# Swapping side chains on a nanobody against an archaeal Rieske protein

The target was a Rieske domain-containing protein from a Nitrososphaerales archaeon, possibly just one domain of the full protein. The binder was a 113-residue nanobody.

Target sequence: MTGFIRVASVKDVSEGEMIGVKVNEKEIMIANLSGRFYAIGNRCTHMKCLLSKGTIEEGKVICPCHFACFDLKTGEGFWGREIGAIPLKPVPIYEVKVQGEDILIKID

Starting nanobody: DVQLQASGGGSVQAGGSLRLSCVASQNIDNFVLMGWYRQVPGSQRERVALINSGSANYAGSVEGRFTISRDNAKNSIYLQMNNLKPEDSAVYYCRAISDNHYWGQGTQVTVSS

Folding the sequences together gives this model.
Amino acid sequence: MTGFIRVASVKDVSEGEMIGVKVNEKEIMIANLSGRFYAIGNRCTHMKCLLSKGTIEEGKVICPCHFACFDLKTGEGFWGREIGAIPLKPVPIYEVKVQGEDILIKID
Amino acid sequence: DVQLQASGGGSVQAGGSLRLSCVASQNIDNFVLMGWYRQVPGSQRERVALINSGSANYAGSVEGRFTISRDNAKNSIYLQMNNLKPEDSAVYYCRAISDNHYWGQGTQVTVSS
């Protein structure tokens, strides 16, 4: 797989949990949701807190600092109440593959 | 290595109040985030409230009725639950997050009509 780098084991990320990894100076968060793995930038674009220290709810990560939300599939973010929410700069998303117990991420 | 001890559950009539406590085995300043979740049999745990060093976040169903708080000297967080409703009946779990995610054992809250 061209461009894929092993970053973790599936055993490192329990259901509903996240870890932070650093790959080629990029800070990336790996999430396990319903047995699927997602990879997005680990820095909240609101105040640069680590998203891996937050929580997952309904396919989104909630940042621990000011509770901004980021979609795990698209990286789209918002802060505030759903009505009148302020859009945030999206976090980057990364293609993820699992081979055996290895989690691989394509870094471009 | 981290232990969370939840207590304060019980039975109460609708409209009543309860206060949950969660005591951590270490300084709660070591956690980025703490909170309360609840679970009804057959459902997933749902967020009730989260707290960090400066602010709190609530599920819409409890906002205005529940208050989460911290006491760093006692390594504890609390959930003050007022105007309780039958739909608040659940097992309540304390959660703490640092490098890892930690859960306490549940404490049962039962609200009768």

The site spanned the target's strand residues E17, E57 and F67, helical K53, and a loop carrying P64 and C65. Both chains are numbered sequentially, without antibody numbering. Every structure and outcome here was computed, with effects judged at the predicted interface rather than measured.

Each design was built on and compared with the template, the best nanobody up to that point. Swaps carried forward only when a design became the new template.

1. The first swap was A to N at position 56, in CDR2, where alanine grazed the target's F67. The predicted call: binding was down. The design had no reliable pose, leaving the cause unclear.

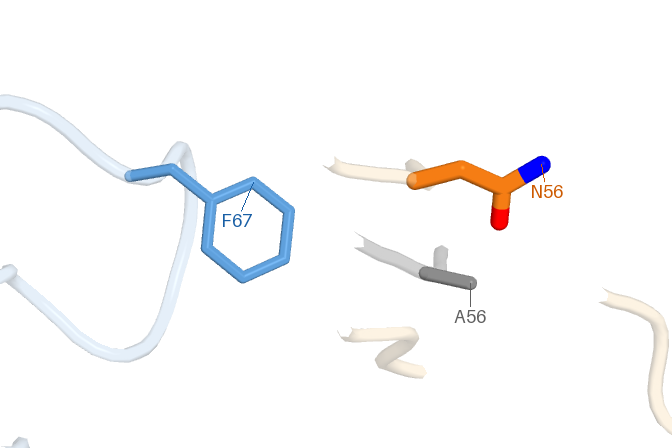
A to N at position 56 near the target's F67, with the old side chain gray, the new one orange and target residues blue. In every panel, a dashed line is a polar contact in that particular model; a bond that most other predictions lack is treated as absent in the text.

2. Next came L to I at position 50, a CDR2 residue resting on the target's F67. In this variant, the modelled hold on the target was weaker. Isoleucine still met F67, so the contacts did not explain the drop.

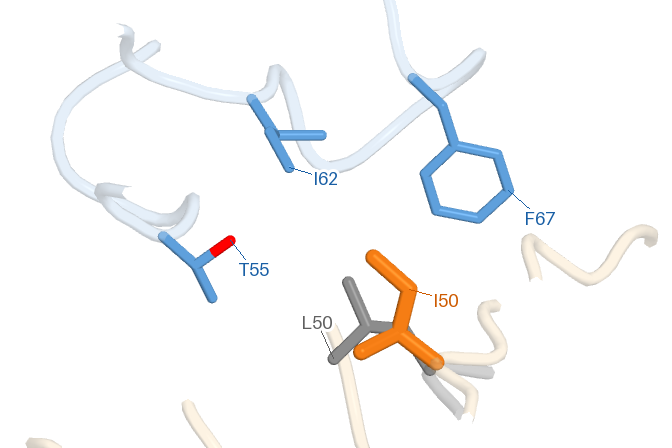
L to I at position 50, with the target's T55, I62 and F67.

3. In CDR3, H to L at position 101 replaced a ring lying against the target's E17. According to the structural model, this sharply decreased binding. No dependable pose emerged. Leucine cannot hydrogen bond through its side chain and was probably a poor neighbor for a carboxylate.

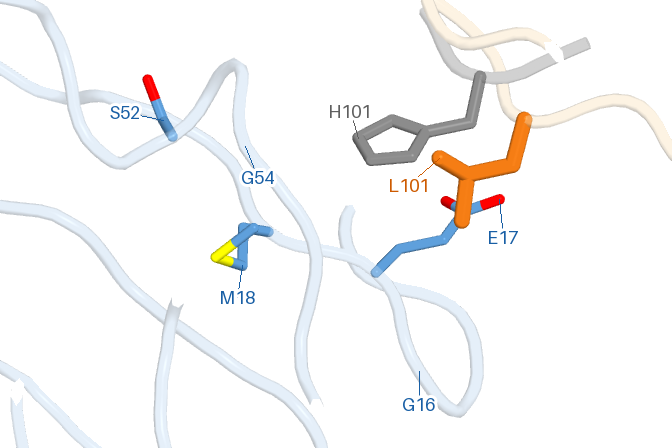
H to L at position 101, with the target's E17, M18 and S52.

4. L to I at position 33 altered a CDR1 residue touching the target's P64 and F67. What this did to predicted binding was reduce it greatly. The pose was uncertain, but branching closer to the backbone may have spoiled the fit.

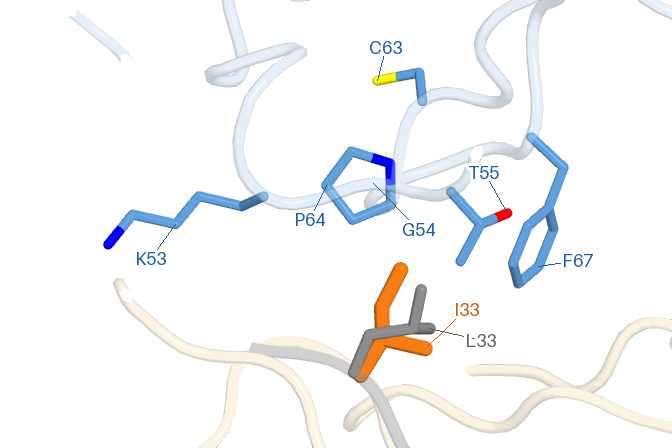
L to I at position 33, laid onto the earlier design's pose, with the target's G54, P64 and F67.

5. This design paired L to I at position 50 with N to L at position 57, both CDR2 contacts of the target's F67. The computed call: binding was up, and this became the template. I50 stayed on F67, while L57 reached the target's I62, F67 and R81. The binder's H101 also gained a hydrogen bond to the target's S52 backbone. Since isoleucine alone had hurt, the likely driver was leucine covering a greasy patch better than asparagine.

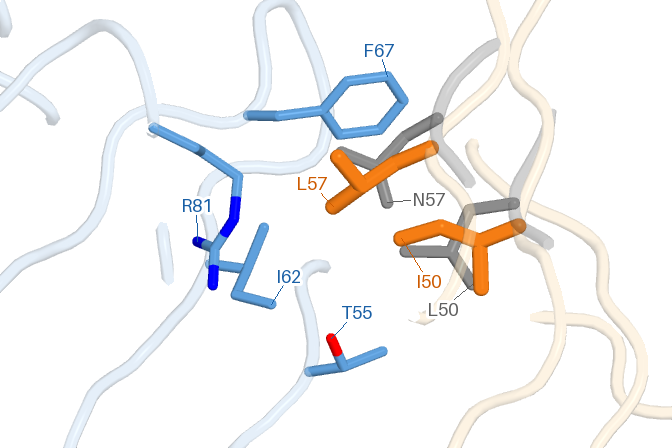
L to I at position 50 and N to L at position 57, with the target's I62, F67 and R81.

6. I to T at position 97 changed a CDR3 residue leaning on the target's K53. The predicted hold was much stronger, making this the new template. Threonine kept that contact, and the binder gained others: L33 against the target's G54, a hydrogen bond from Y37 to T55, and a salt bridge from R95 to E17. The binder's V32 left P64, and its D99 lost a salt bridge to K53. The smaller, more polar side chain may have let the nanobody settle differently.

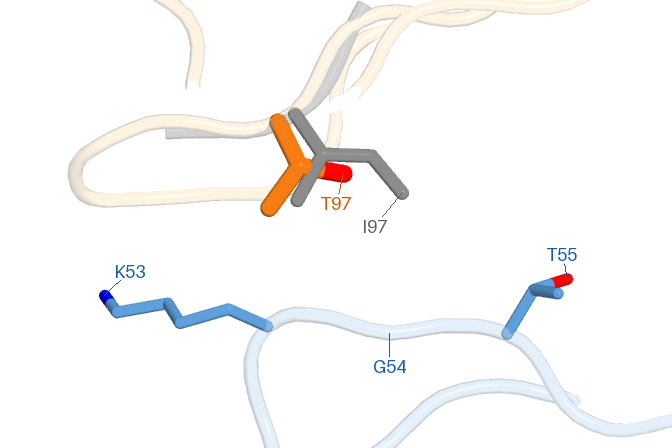
I to T at position 97, with the target's K53, G54 and T55.

7. N to D at position 52 replaced a CDR2 amide hydrogen bonded to the target's backbone at P64 and C65. In the model, binding decreased steeply. No trustworthy pose was found. Aspartate lacks asparagine's hydrogen bond donor, and its charge would likely sit badly beside backbone carbonyls.

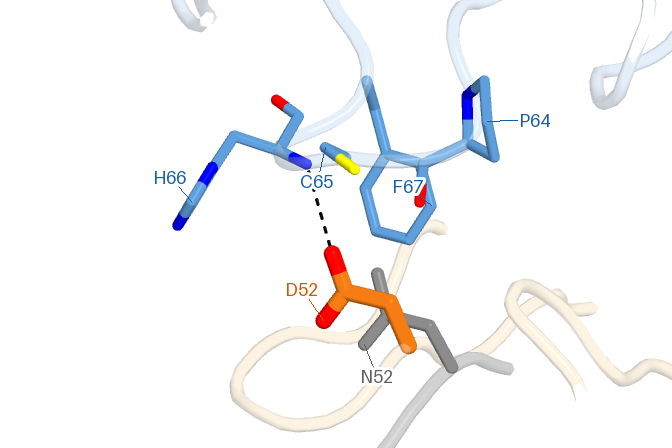
N to D at position 52, with the target's P64 and C65.

8. I to D at position 50 came with D to S at position 99, in CDR3. The old residues lay on the target's F67 and brushed its K53, respectively. The pair greatly reduced predicted binding. Those contacts persisted, but the binder's Y37 and R95 lost hydrogen bonds to the target's T55 and G54. A charge against an aromatic face was the likelier culprit, though neither swap was tested alone.

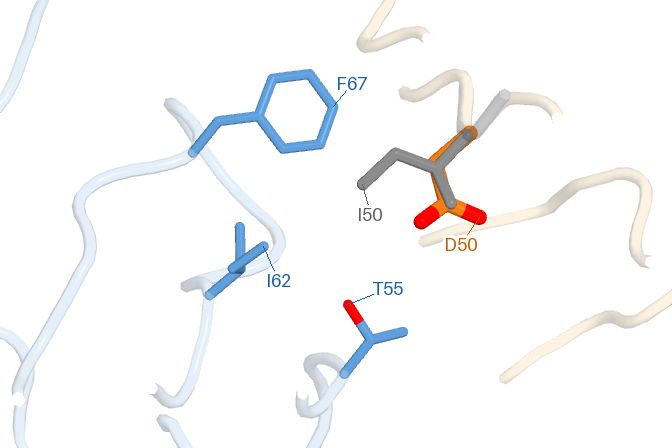
I to D at position 50, with the target's T55, I62 and F67.

9. A to G at position 56 accompanied H to R at position 101. Alanine skimmed the target's F67, while histidine touched E17 and K53 and hydrogen bonded to the M18 and S52 backbone. The modelled call: binding was down. Glycine remained marginal, and arginine kept only the E17 contact, without a salt bridge. Losing histidine's bonds plausibly mattered, though glycine may have contributed.

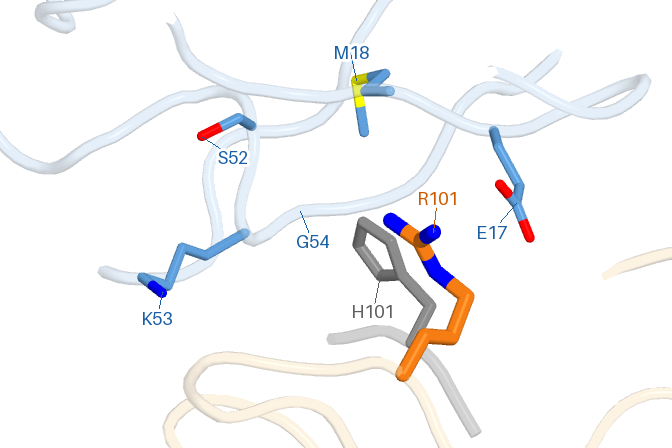
H to R at position 101, with the target's E17, M18, S52 and K53.

10. R to F at position 95, in CDR3, was combined with D to S at position 99. Arginine formed a salt bridge with the target's E17 and a hydrogen bond to its G54 backbone, while aspartate grazed K53. The computed hold was far weaker. Phenylalanine merely rested on the target's T55, and serine had no consistent partner. Arginine's lost polar contacts offered the likeliest explanation, although the swaps were not separated.

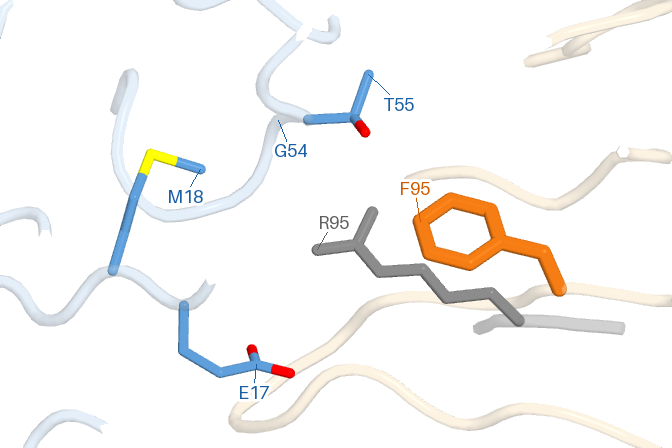
R to F at position 95, with the target's E17, G54 and T55.

11. L to Q at position 33 replaced the leucine against the target's G54 and P64. According to the model, binding fell sharply. Glutamine retained P64 but lost G54. Together with the isoleucine result, this suggested that both leucine's shape and its nonpolar character mattered.

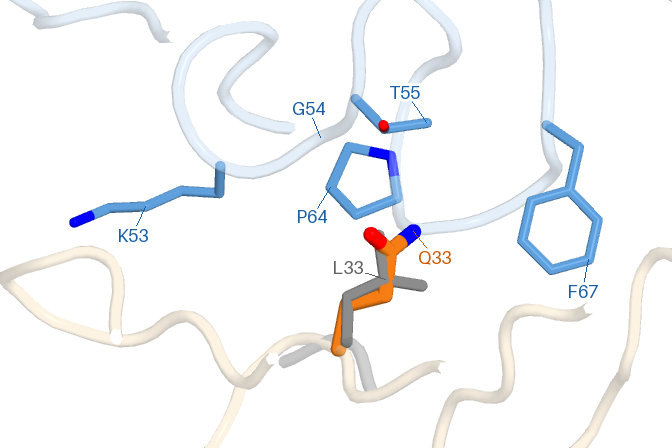
L to Q at position 33, with the target's G54 and P64.

12. R to Y at position 95 changed only the arginine linked to the target's E17 and G54. Relative to the template, predicted binding was greatly reduced. Tyrosine kept a hydrogen bond to the G54 backbone and touched T55, but the salt bridge vanished and neighboring CDR3 contacts shifted. That hydrogen bond apparently could not compensate for the missing positive charge.

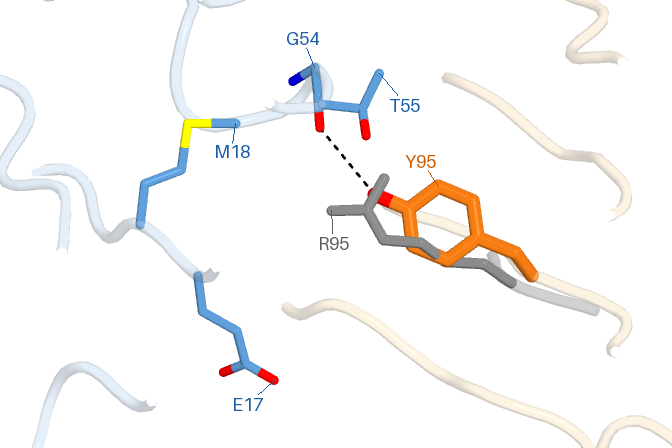
R to Y at position 95, with the target's E17, G54 and T55.

13. N to H at position 52 came with S to G at position 98, in CDR3. Asparagine bonded to the target's P64 and C65 backbone, and serine's own backbone bonded to K53. The predicted call: binding was down. Glycine preserved its bond, whereas histidine touched P64 and C65 without hydrogen bonding. That pointed toward position 52, though a more flexible CDR3 could also have cost something.

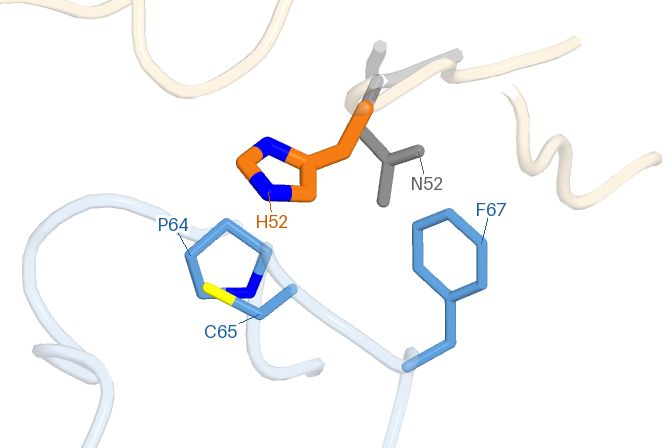
N to H at position 52, with the target's P64 and C65.

14. I to L at position 50 was paired with A to T at position 56, the former firmly on the target's F67 and the latter at its edge. The modelled hold was weaker. Both contacts looked similar afterward, but the binder's R95, S98 and H101 lost hydrogen bonds to the target's G54, K53 and M18. CDR3 may have shifted, and neither swap could be singled out.

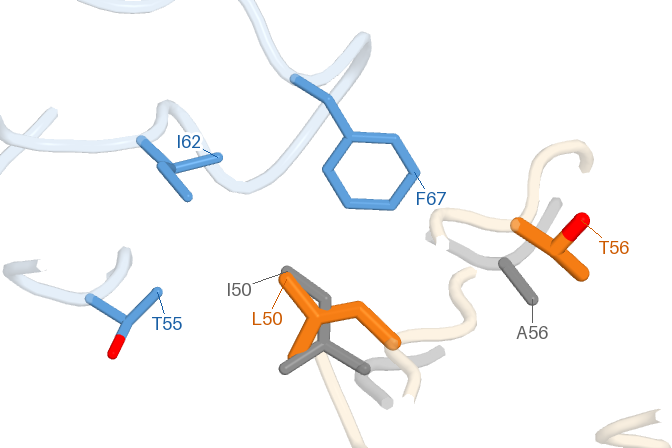
I to L at position 50 and A to T at position 56, with the target's I62 and F67.

15. A to I at position 56 enlarged the residue skimming the target's F67. In the structural model, binding decreased. Isoleucine made little more contact, and the binder's H101 lost its links to the target's E17 and M18. With so little direct contact, position 56 perhaps acted through the shape of CDR2.

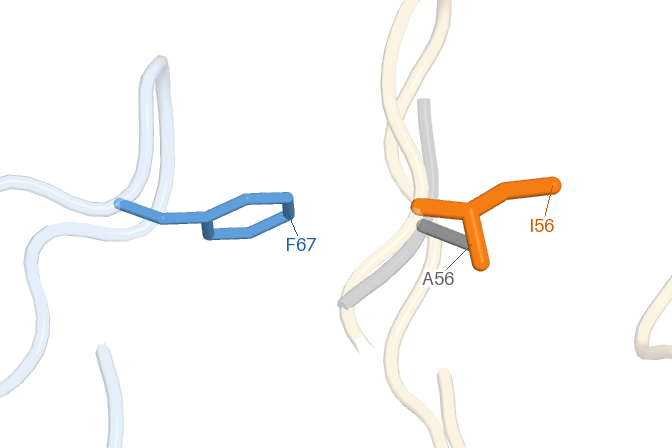
A to I at position 56, with the target's F67.

16. I to V at position 50 shortened a side chain resting on the target's F67. What this did to computed binding was reduce it. Valine still reached F67 but, being one carbon smaller, probably filled the space less well.

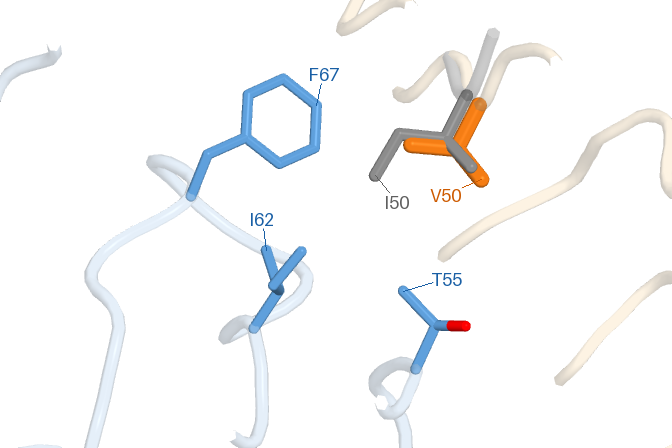
I to V at position 50, with the target's T55, I62 and F67.

17. L to F at position 57 put a ring where leucine met the target's I62 and F67. The predicted call: binding was down. Phenylalanine kept both contacts and added the target's R81, so lost contacts were not the explanation. Its rigid ring may have fitted less comfortably.

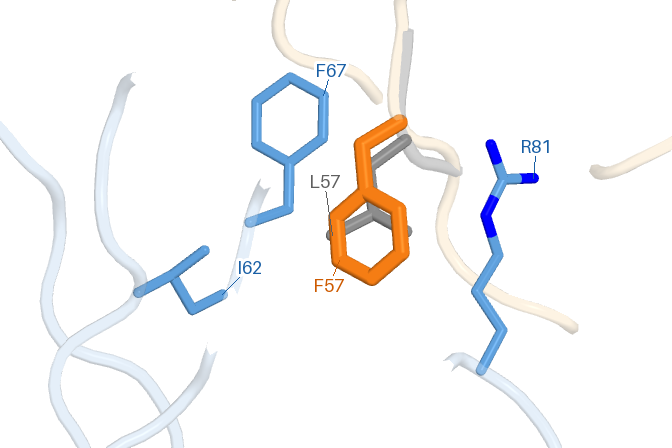
L to F at position 57, with the target's I62, F67 and R81.

18. L to I at position 33 joined R to G at position 95. Leucine lay against the target's G54 and P64, and arginine engaged E17 and G54. The predicted hold was far weaker, with no reliable pose. Single swaps at each position had already been costly, so both probably contributed.

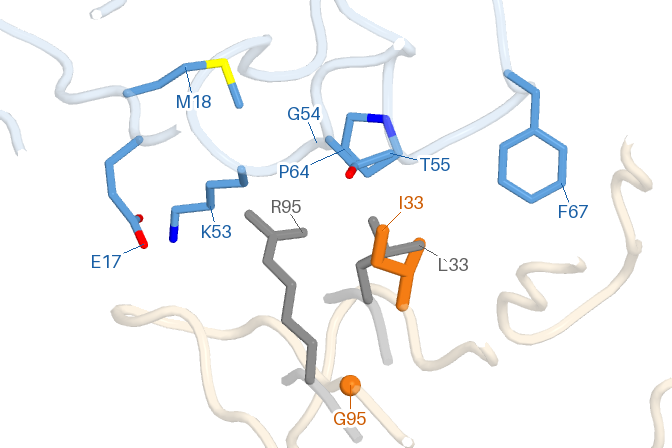
L to I at position 33 and R to G at position 95, with the target's E17, G54 and P64.

The best nanobody overall was design 6, carrying I50, L57 and T97. It had a confidently modelled interface and far better predicted binding than the start.

Final nanobody: DVQLQASGGGSVQAGGSLRLSCVASQNIDNFVLMGWYRQVPGSQRERVAIINSGSALYAGSVEGRFTISRDNAKNSIYLQMNNLKPEDSAVYYCRATSDNHYWGQGTQVTVSS

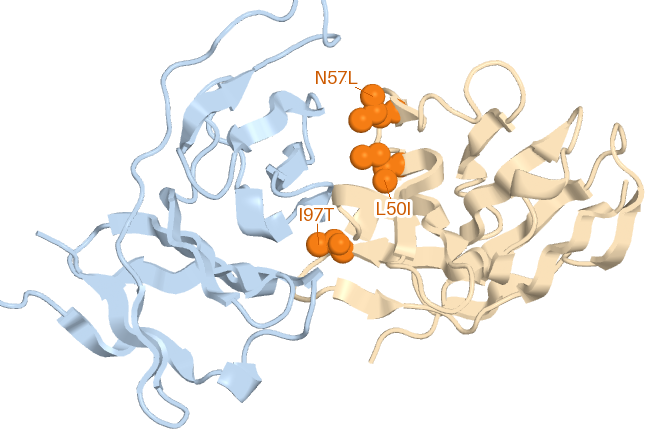
The final complex, with the target pale blue, the binder pale orange and side chains that differ from the start as orange spheres.

Against the target's I62 and F67 patch, the predictions favored medium-sized aliphatic side chains: leucine at binder position 57, with isoleucine at 50 in its company. They also favored leucine at 33 against the target's G54 and P64, and asparagine at 52 to bond with its loop backbone.

The polar side of the site favored arginine at binder position 95 for the target's E17, threonine at 97 beside K53, and histidine at 101 for the M18 and S52 backbone. The binder's framework added Y37 and W103, hydrogen bonded to the target's T55 and E17, and R47 and E63, in salt bridges with its E57 and R81, though none of these was varied.

The predictions argued against aspartate at binder positions 50 or 52, aromatic rings at 57 or 95, and replacing L33 or H101. Every design that changed A56 also lost ground, so even that marginal contact looked best left alone.